A binder for this site on the biotin carboxyl carrier protein subunit of a Bacteroidota acetyl-CoA carboxylase faced a mixed chemical problem. Acidic, basic and hydrophobic side chains lay close together on strands and loops, and burying any of the charges without a partner could be costly.

Target sequence: MDQLIKAMGYADKKIQAFKELKAPMPGLILEIQVSEGQDIEEGDTLLILEAMKMENVIKAPGSGKVKRILLEKGAKVDKNEVIIEMA

Starting antibody Fv: VH: EVQLVESGGGLVQPGGSLRLSCAASGFTLSKYYMHWVRQAPGKGLEWVAKIDRGGTKTYYADSVKGRFTISADTSKNTAYLQMNSLRAEDTAVYYCSRYDPRTIPVGLDYWGQGTLVTVSS VL: DIQMTQSPSSLSASVGDRVTITCRASQDIDDDLAWYQQKPGKAPKLLIYSADNLASGVPSRFSGSRSGTDFTLTISSLQPEDFATYYCQQDNAGPPWTFGQGTKVEIK

In silico complex, binder last:
Amino acid sequence: MDQLIKAMGYADKKIQAFKELKAPMPGLILEIQVSEGQDIEEGDTLLILEAMKMENVIKAPGSGKVKRILLEKGAKVDKNEVIIEMA
Amino acid sequence: EVQLVESGGGLVQPGGSLRLSCAASGFTLSKYYMHWVRQAPGKGLEWVAKIDRGGTKTYYADSVKGRFTISADTSKNTAYLQMNSLRAEDTAVYYCSRYDPRTIPVGLDYWGQGTLVTVSS
Amino acid sequence: DIQMTQSPSSLSASVGDRVTITCRASQDIDDDLAWYQQKPGKAPKLLIYSADNLASGVPSRFSGSRSGTDFTLTISSLQPEDFATYYCQQDNAGPPWTFGQGTKVEIK
């Protein structure tokens, strides 16, 4: 499954810089580990989200530069809510 | 009615300190990013500092890094700029302003009337 | 750092003239540019955001446009109340969020 997902989506992710980081689930932002203007590579940790009393490490799906951080530590988020905008 | 009122400016000697306040009314300060922008007499606008909502991230112009600290007190609906180690080139009118990154891409839609800081020996 | 170069530094024009002010970015900033008007002794006022969107309450004679890294503020028919200094500001990724040097518009 992991290799199939990589084959089907991997080329698109590697070629396209991601434009937005959306919350993958409802939760509470515990920490934002990046700053506006920071250069990001795929796999870099962007934030920690508490969901169902578990900490979820949210990693960059691609490369880019952080343009805006739209939500902060302590914010409650819904699924698909934009947290970080990329340049 | 949205209003921002700066205060705390004045005359100070080089090496001195001042704390500016930006009292907000008509909106909840913690829902907005807050900026300080300064303007030396007869000169243009210079961005100084930014604080995100909730106060967890702060950003500074290189000219003030290590000397100025932006902060906010949500219980008083007020933002602050602590200015230490002041220099003659910090002489300016200091404005505070707001923006909401979620509704308007960076646009400083409301500004205070400014407070004058004069640094003179 | 992104440099914003405004031109001209000043201009003088008559009521009813079309006025154009240009701001050039030193690198690609997408549409991340705002225009501000500042009258003497007053705080700046937002006119245009995201290169070409008119802010609320701003007269329709003001407009913004972009061509690559060149941004333009146009006043289609200059009015006496448009005497002011105009600034662009970029807000592309990361500090500093720099302003242009300003353009002073004088009414004949």

All structures and binding outcomes here came from computation, not measurement. Residues are numbered sequentially along each chain, not by an antibody scheme. Each trial was compared with the parent sequence, the best design up to that point.

## Trial 1: heavy-chain Y59→A

Heavy-chain Y59, in CDR-H2, lay against target E36 and hydrogen-bonded to its backbone. The Y59→A variant was predicted to bind less tightly than the parent sequence. It could not be placed with confidence, but a methyl group presumably replaced neither contact.

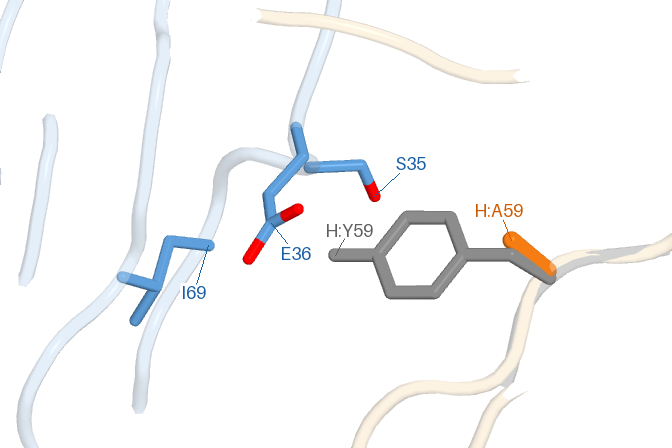
Heavy-chain Y59→A overlaid on the parent pose, with the old side chain gray, the new one orange, and target S35, E36 and I69 blue. The close-ups each come from a single predicted structure, whose polar contacts are dashed; the text counts only contacts that most of the models share.

## Trial 2: light-chain D32→E

Light-chain D32, in CDR-L1, formed salt bridges with target K67 and R68. Prediction classed D32→E as affinity-reducing, and no reliable pose emerged. Since the charge was unchanged, the extra methylene may have misplaced the carboxylate.

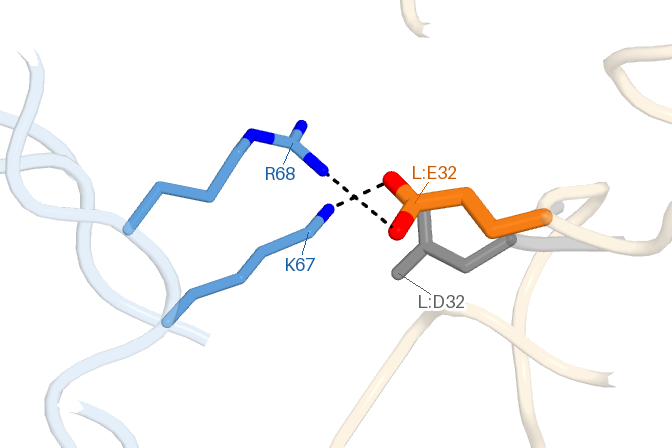
Light-chain D32→E beside target K67 and R68.

## Trial 3: heavy-chain R102→Y

Heavy-chain R102, in CDR-H3, rested on target L70 and formed a salt bridge with E81. With R102→Y, engagement was expected to be impaired. The pose was uncertain, but losing the charge pair was a plausible cause.

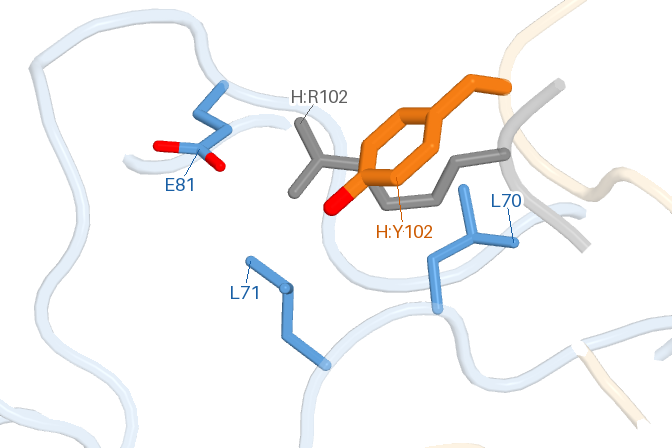
Heavy-chain R102→Y with target L70, L71 and E81.

## Trial 4: heavy-chain Y59→F

This mutation kept the ring that met target E36 but removed the hydroxyl. The variant was predicted to bind less tightly than the parent sequence. Its geometry was unresolved, though the result suggested that the hydrogen bond mattered.

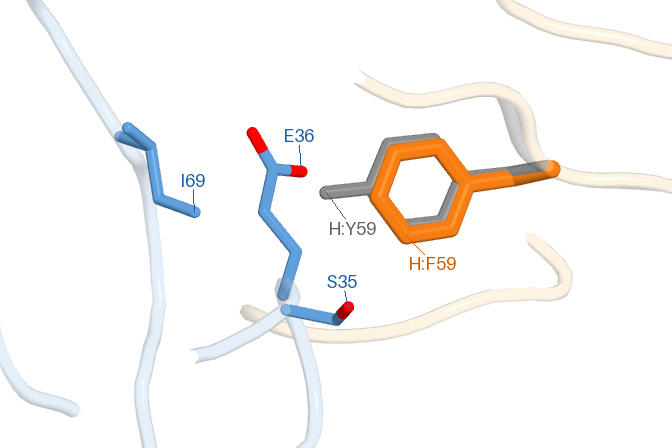
Heavy-chain Y59→F overlaid on the parent pose near target S35, E36 and I69.

## Trial 5: heavy-chain R53→Q

Heavy-chain R53, in CDR-H2, hydrogen-bonded to the backbone of target L70 and paired with E72. The computed classification of R53→Q was affinity-reducing. No dependable pose was found; glutamine probably gave up the salt bridge without offering anything in return.

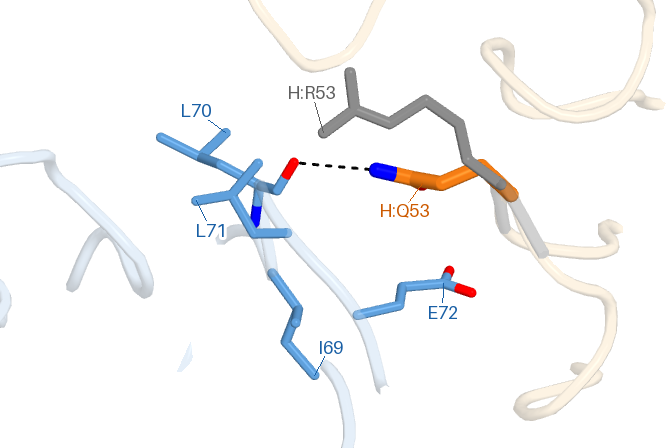
Heavy-chain R53→Q near target I69, L70, L71 and E72.

## Trial 6: heavy-chain R53→F

Here an aromatic ring replaced the same arginine, the partner of target L70 and E72. Engagement was expected to be enhanced, and R53→F entered the parent sequence.

F53 packed across target I69, L70, L71 and E72, and heavy-chain Y33 gained packing on E36. Heavy-chain P101 lost its packing on L70, and light-chain D32 its salt bridge with R68. Broad nonpolar contact apparently repaid the lost charge in a way glutamine could not.

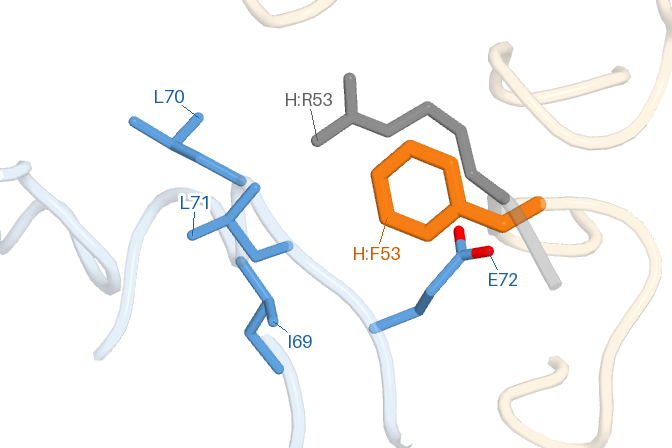
Heavy-chain R53→F with target I69, L70, L71 and E72.

## Trial 7: light-chain A93→E

Light-chain A93, in CDR-L3, sat against target K65 and K67. The A93→E variant was predicted to bind less tightly than the parent sequence, and its placement was uncertain. Despite the neighboring lysines, there may have been too little room for a carboxylate.

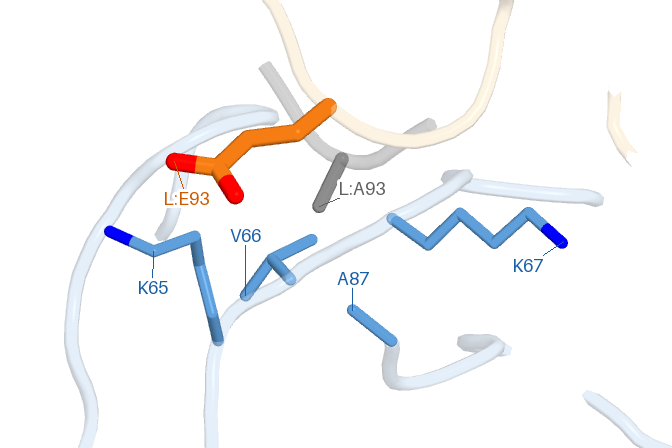
Light-chain A93→E among target K65, V66, K67 and A87.

## Trial 8: heavy-chain R102→W

Heavy-chain R102 now hydrogen-bonded to the backbone of target L70, besides packing on it and pairing with E81. Prediction classed R102→W as strongly affinity-reducing. No trustworthy pose resulted, but both aromatic replacements pointed to a need for arginine's charge or flexible reach.

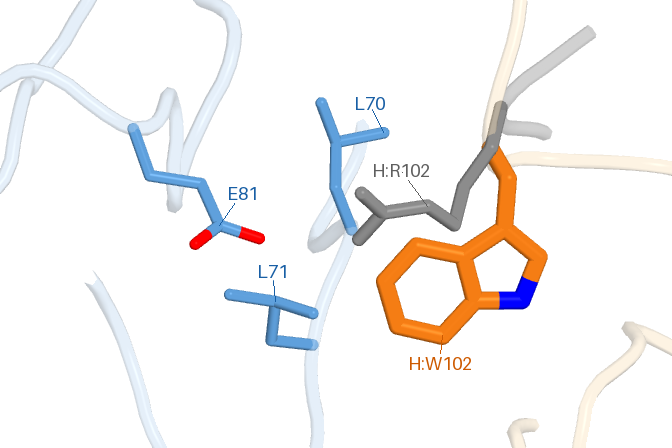
Heavy-chain R102→W overlaid on the parent pose near target L70, L71 and E81.

## Trial 9: heavy-chain P101→E

Heavy-chain P101, in CDR-H3, only grazed target R68 and L70. With P101→E, engagement was expected to be severely impaired, and the complex could not be modelled confidently. Such faint contacts did not explain the loss; proline may have held the loop in shape.

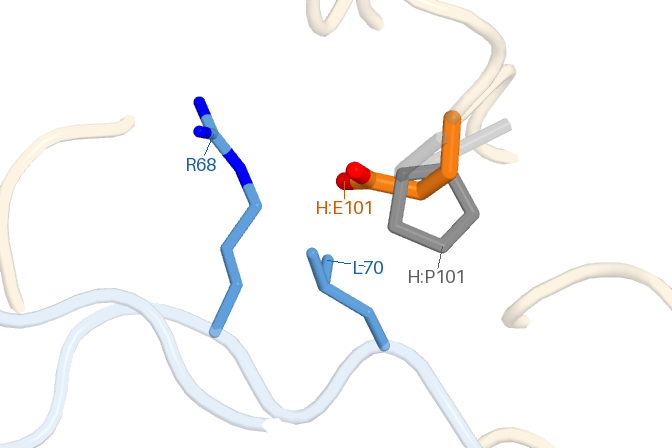
Heavy-chain P101→E overlaid on the parent pose near target R68 and L70.

## Trial 10: heavy-chain Y59→S

Heavy-chain Y59 now packed on target S35 and E36, still bonding to the E36 backbone. The Y59→S variant was predicted to bind far less tightly than the parent sequence. Its pose was unreliable, but serine's hydroxyl probably fell short, with no ring to supply packing.

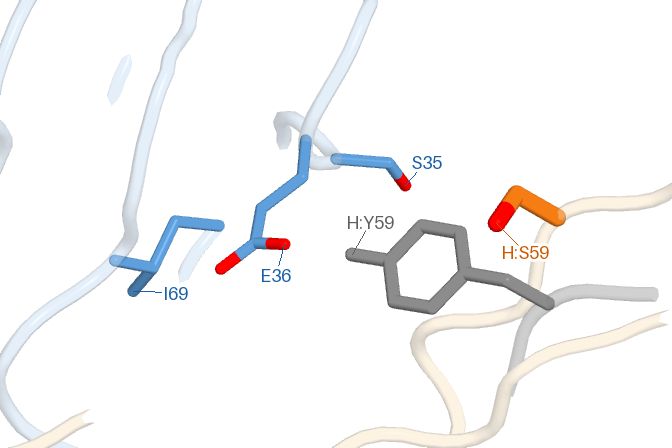
Heavy-chain Y59→S near target S35, E36 and I69.

## Trial 11: light-chain P96→G

Light-chain P96, in CDR-L3, made no lasting contact with the target. The computed classification of P96→G was strongly affinity-reducing, with no clear binding geometry. Contacts offered no explanation, although glycine could have loosened the loop.

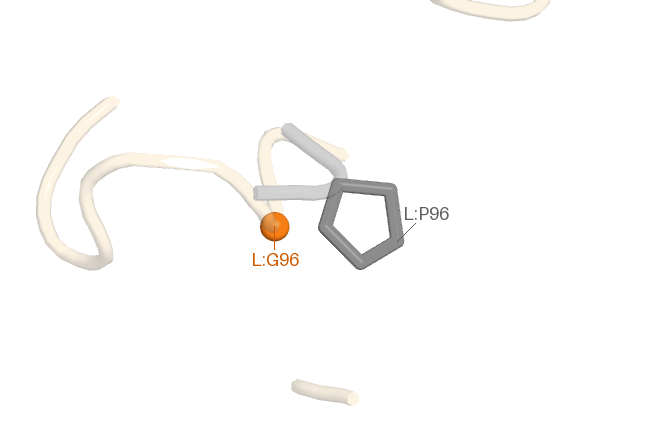
Light-chain P96→G, with no target residue close enough to be drawn.

## Trial 12: light-chain G94→N

Light-chain G94, in CDR-L3, brushed target E36, G37 and V66. With G94→N, engagement was expected to be greatly impaired. The pose remained in doubt, but a side chain may have crowded the target or disfavored a backbone conformation open to glycine.

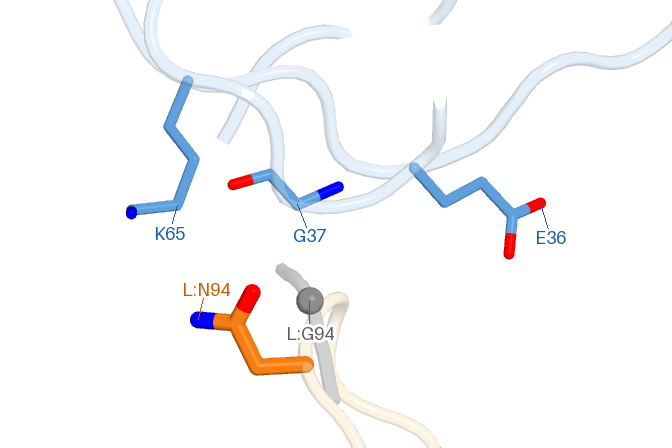
Light-chain G94→N near target E36, G37 and K65.

## Trial 13: heavy-chain Y59→D

Aspartate replaced the tyrosine that covered target S35 and E36 and bonded to the E36 backbone. The variant was predicted to bind far less tightly than the parent sequence and could not be positioned reliably. Like the other replacements, it lacked a hydroxyl-bearing ring, and its charge may also have repelled E36.

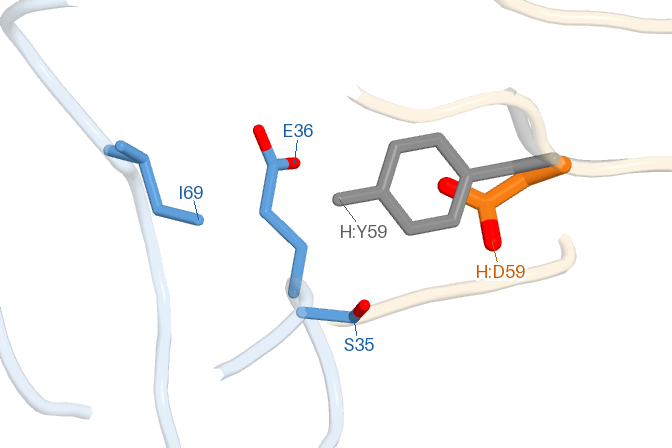
Heavy-chain Y59→D overlaid on the parent pose near target S35, E36 and I69.

## Trial 14: light-chain N92→Y

Light-chain N92, in CDR-L3, had no consistent partner on the target. Prediction classed N92→Y as strongly affinity-enhancing, and it joined heavy-chain R53→F in the parent sequence.

Y92 packed on target A87, while heavy-chain K31 gained a salt bridge with E72. The larger side chain probably reached unused surface without sacrificing an existing contact.

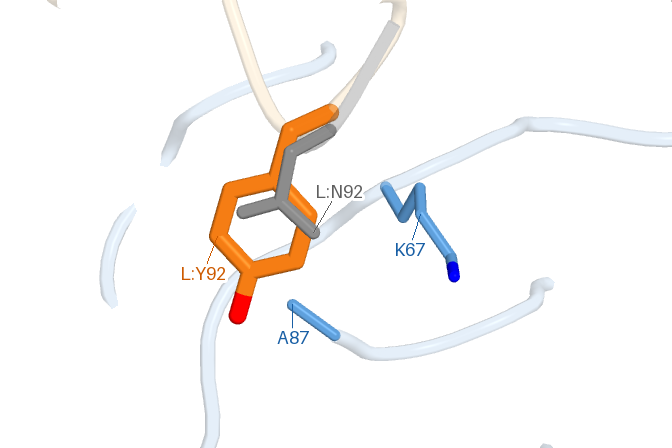
Light-chain N92→Y with target K67 and A87.

## Trial 15: heavy-chain Y33→K

Heavy-chain Y33, in CDR-H1, packed on and hydrogen-bonded to target E36, and also bonded to the I69 backbone. With Y33→K, engagement was expected to be enhanced, and the mutation was retained.

K33 kept the I69 bond and formed a salt bridge with E36. Light-chain D91 gained a backbone hydrogen bond to target R68, and light-chain Y92 gained packing on K67. Heavy-chain F53 lost its packing on I69, as did heavy-chain Y99 on R68. Lysine likely suited the site by complementing the acid while still donating to the backbone.

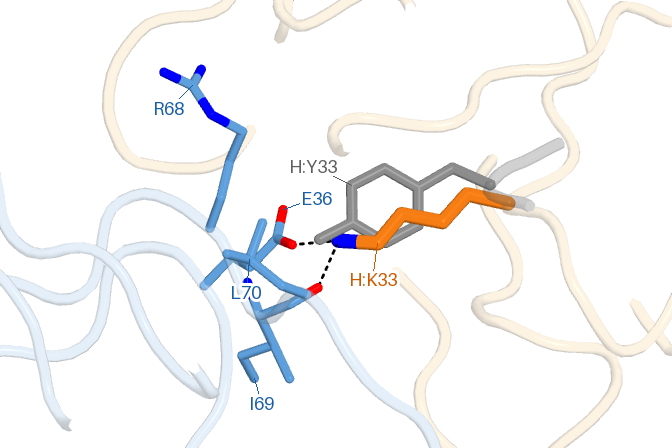
Heavy-chain Y33→K with target E36, R68, I69 and L70.

## The design and its target

The best design carried heavy-chain Y33→K + R53→F and light-chain N92→Y. It was predicted to bind far more tightly than the starting Fv, with moderate confidence in the modelled interface.

Final sequence: VH: EVQLVESGGGLVQPGGSLRLSCAASGFTLSKYKMHWVRQAPGKGLEWVAKIDFGGTKTYYADSVKGRFTISADTSKNTAYLQMNSLRAEDTAVYYCSRYDPRTIPVGLDYWGQGTLVTVSS VL: DIQMTQSPSSLSASVGDRVTITCRASQDIDDDLAWYQQKPGKAPKLLIYSADNLASGVPSRFSGSRSGTDFTLTISSLQPEDFATYYCQQDYAGPPWTFGQGTKVEIK

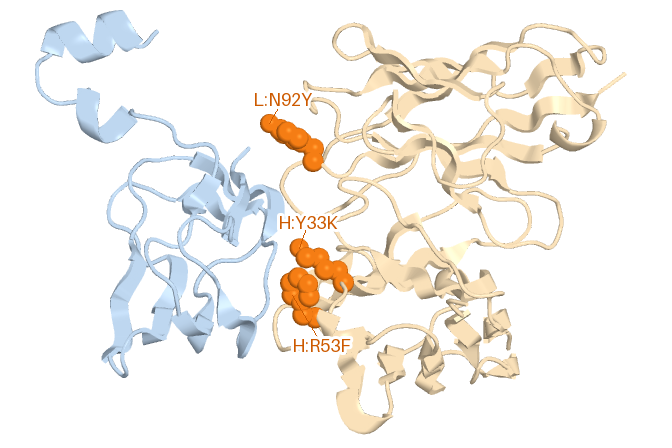
The final complex, with the target pale blue, the binder pale orange and the mutated side chains as orange spheres.

The predictions favored positive charge facing the target's acids: heavy-chain K33 and K50 at E36, and heavy-chain R102 at E81. Target K67 and R68 were met by light-chain aspartates D30, D32 and D91. Heavy-chain K57 bonded to the backbone of target I32 and V34, although it, K50, D30 and D91 were never varied.

Rings were favored in particular places: phenylalanine at heavy-chain 53 over target L70, L71 and E72, tyrosine at light-chain 92 against K67 and A87, and tyrosine with its hydroxyl at heavy-chain 59 beside S35 and E36.

The predictions disfavored aromatics at heavy-chain 102, glutamine at heavy-chain 53, a longer acid at light-chain 32, and larger side chains at light-chain 93 and 94. They also favored keeping heavy-chain P101 and light-chain P96, which touched the target little or not at all but may have shaped the loops that did.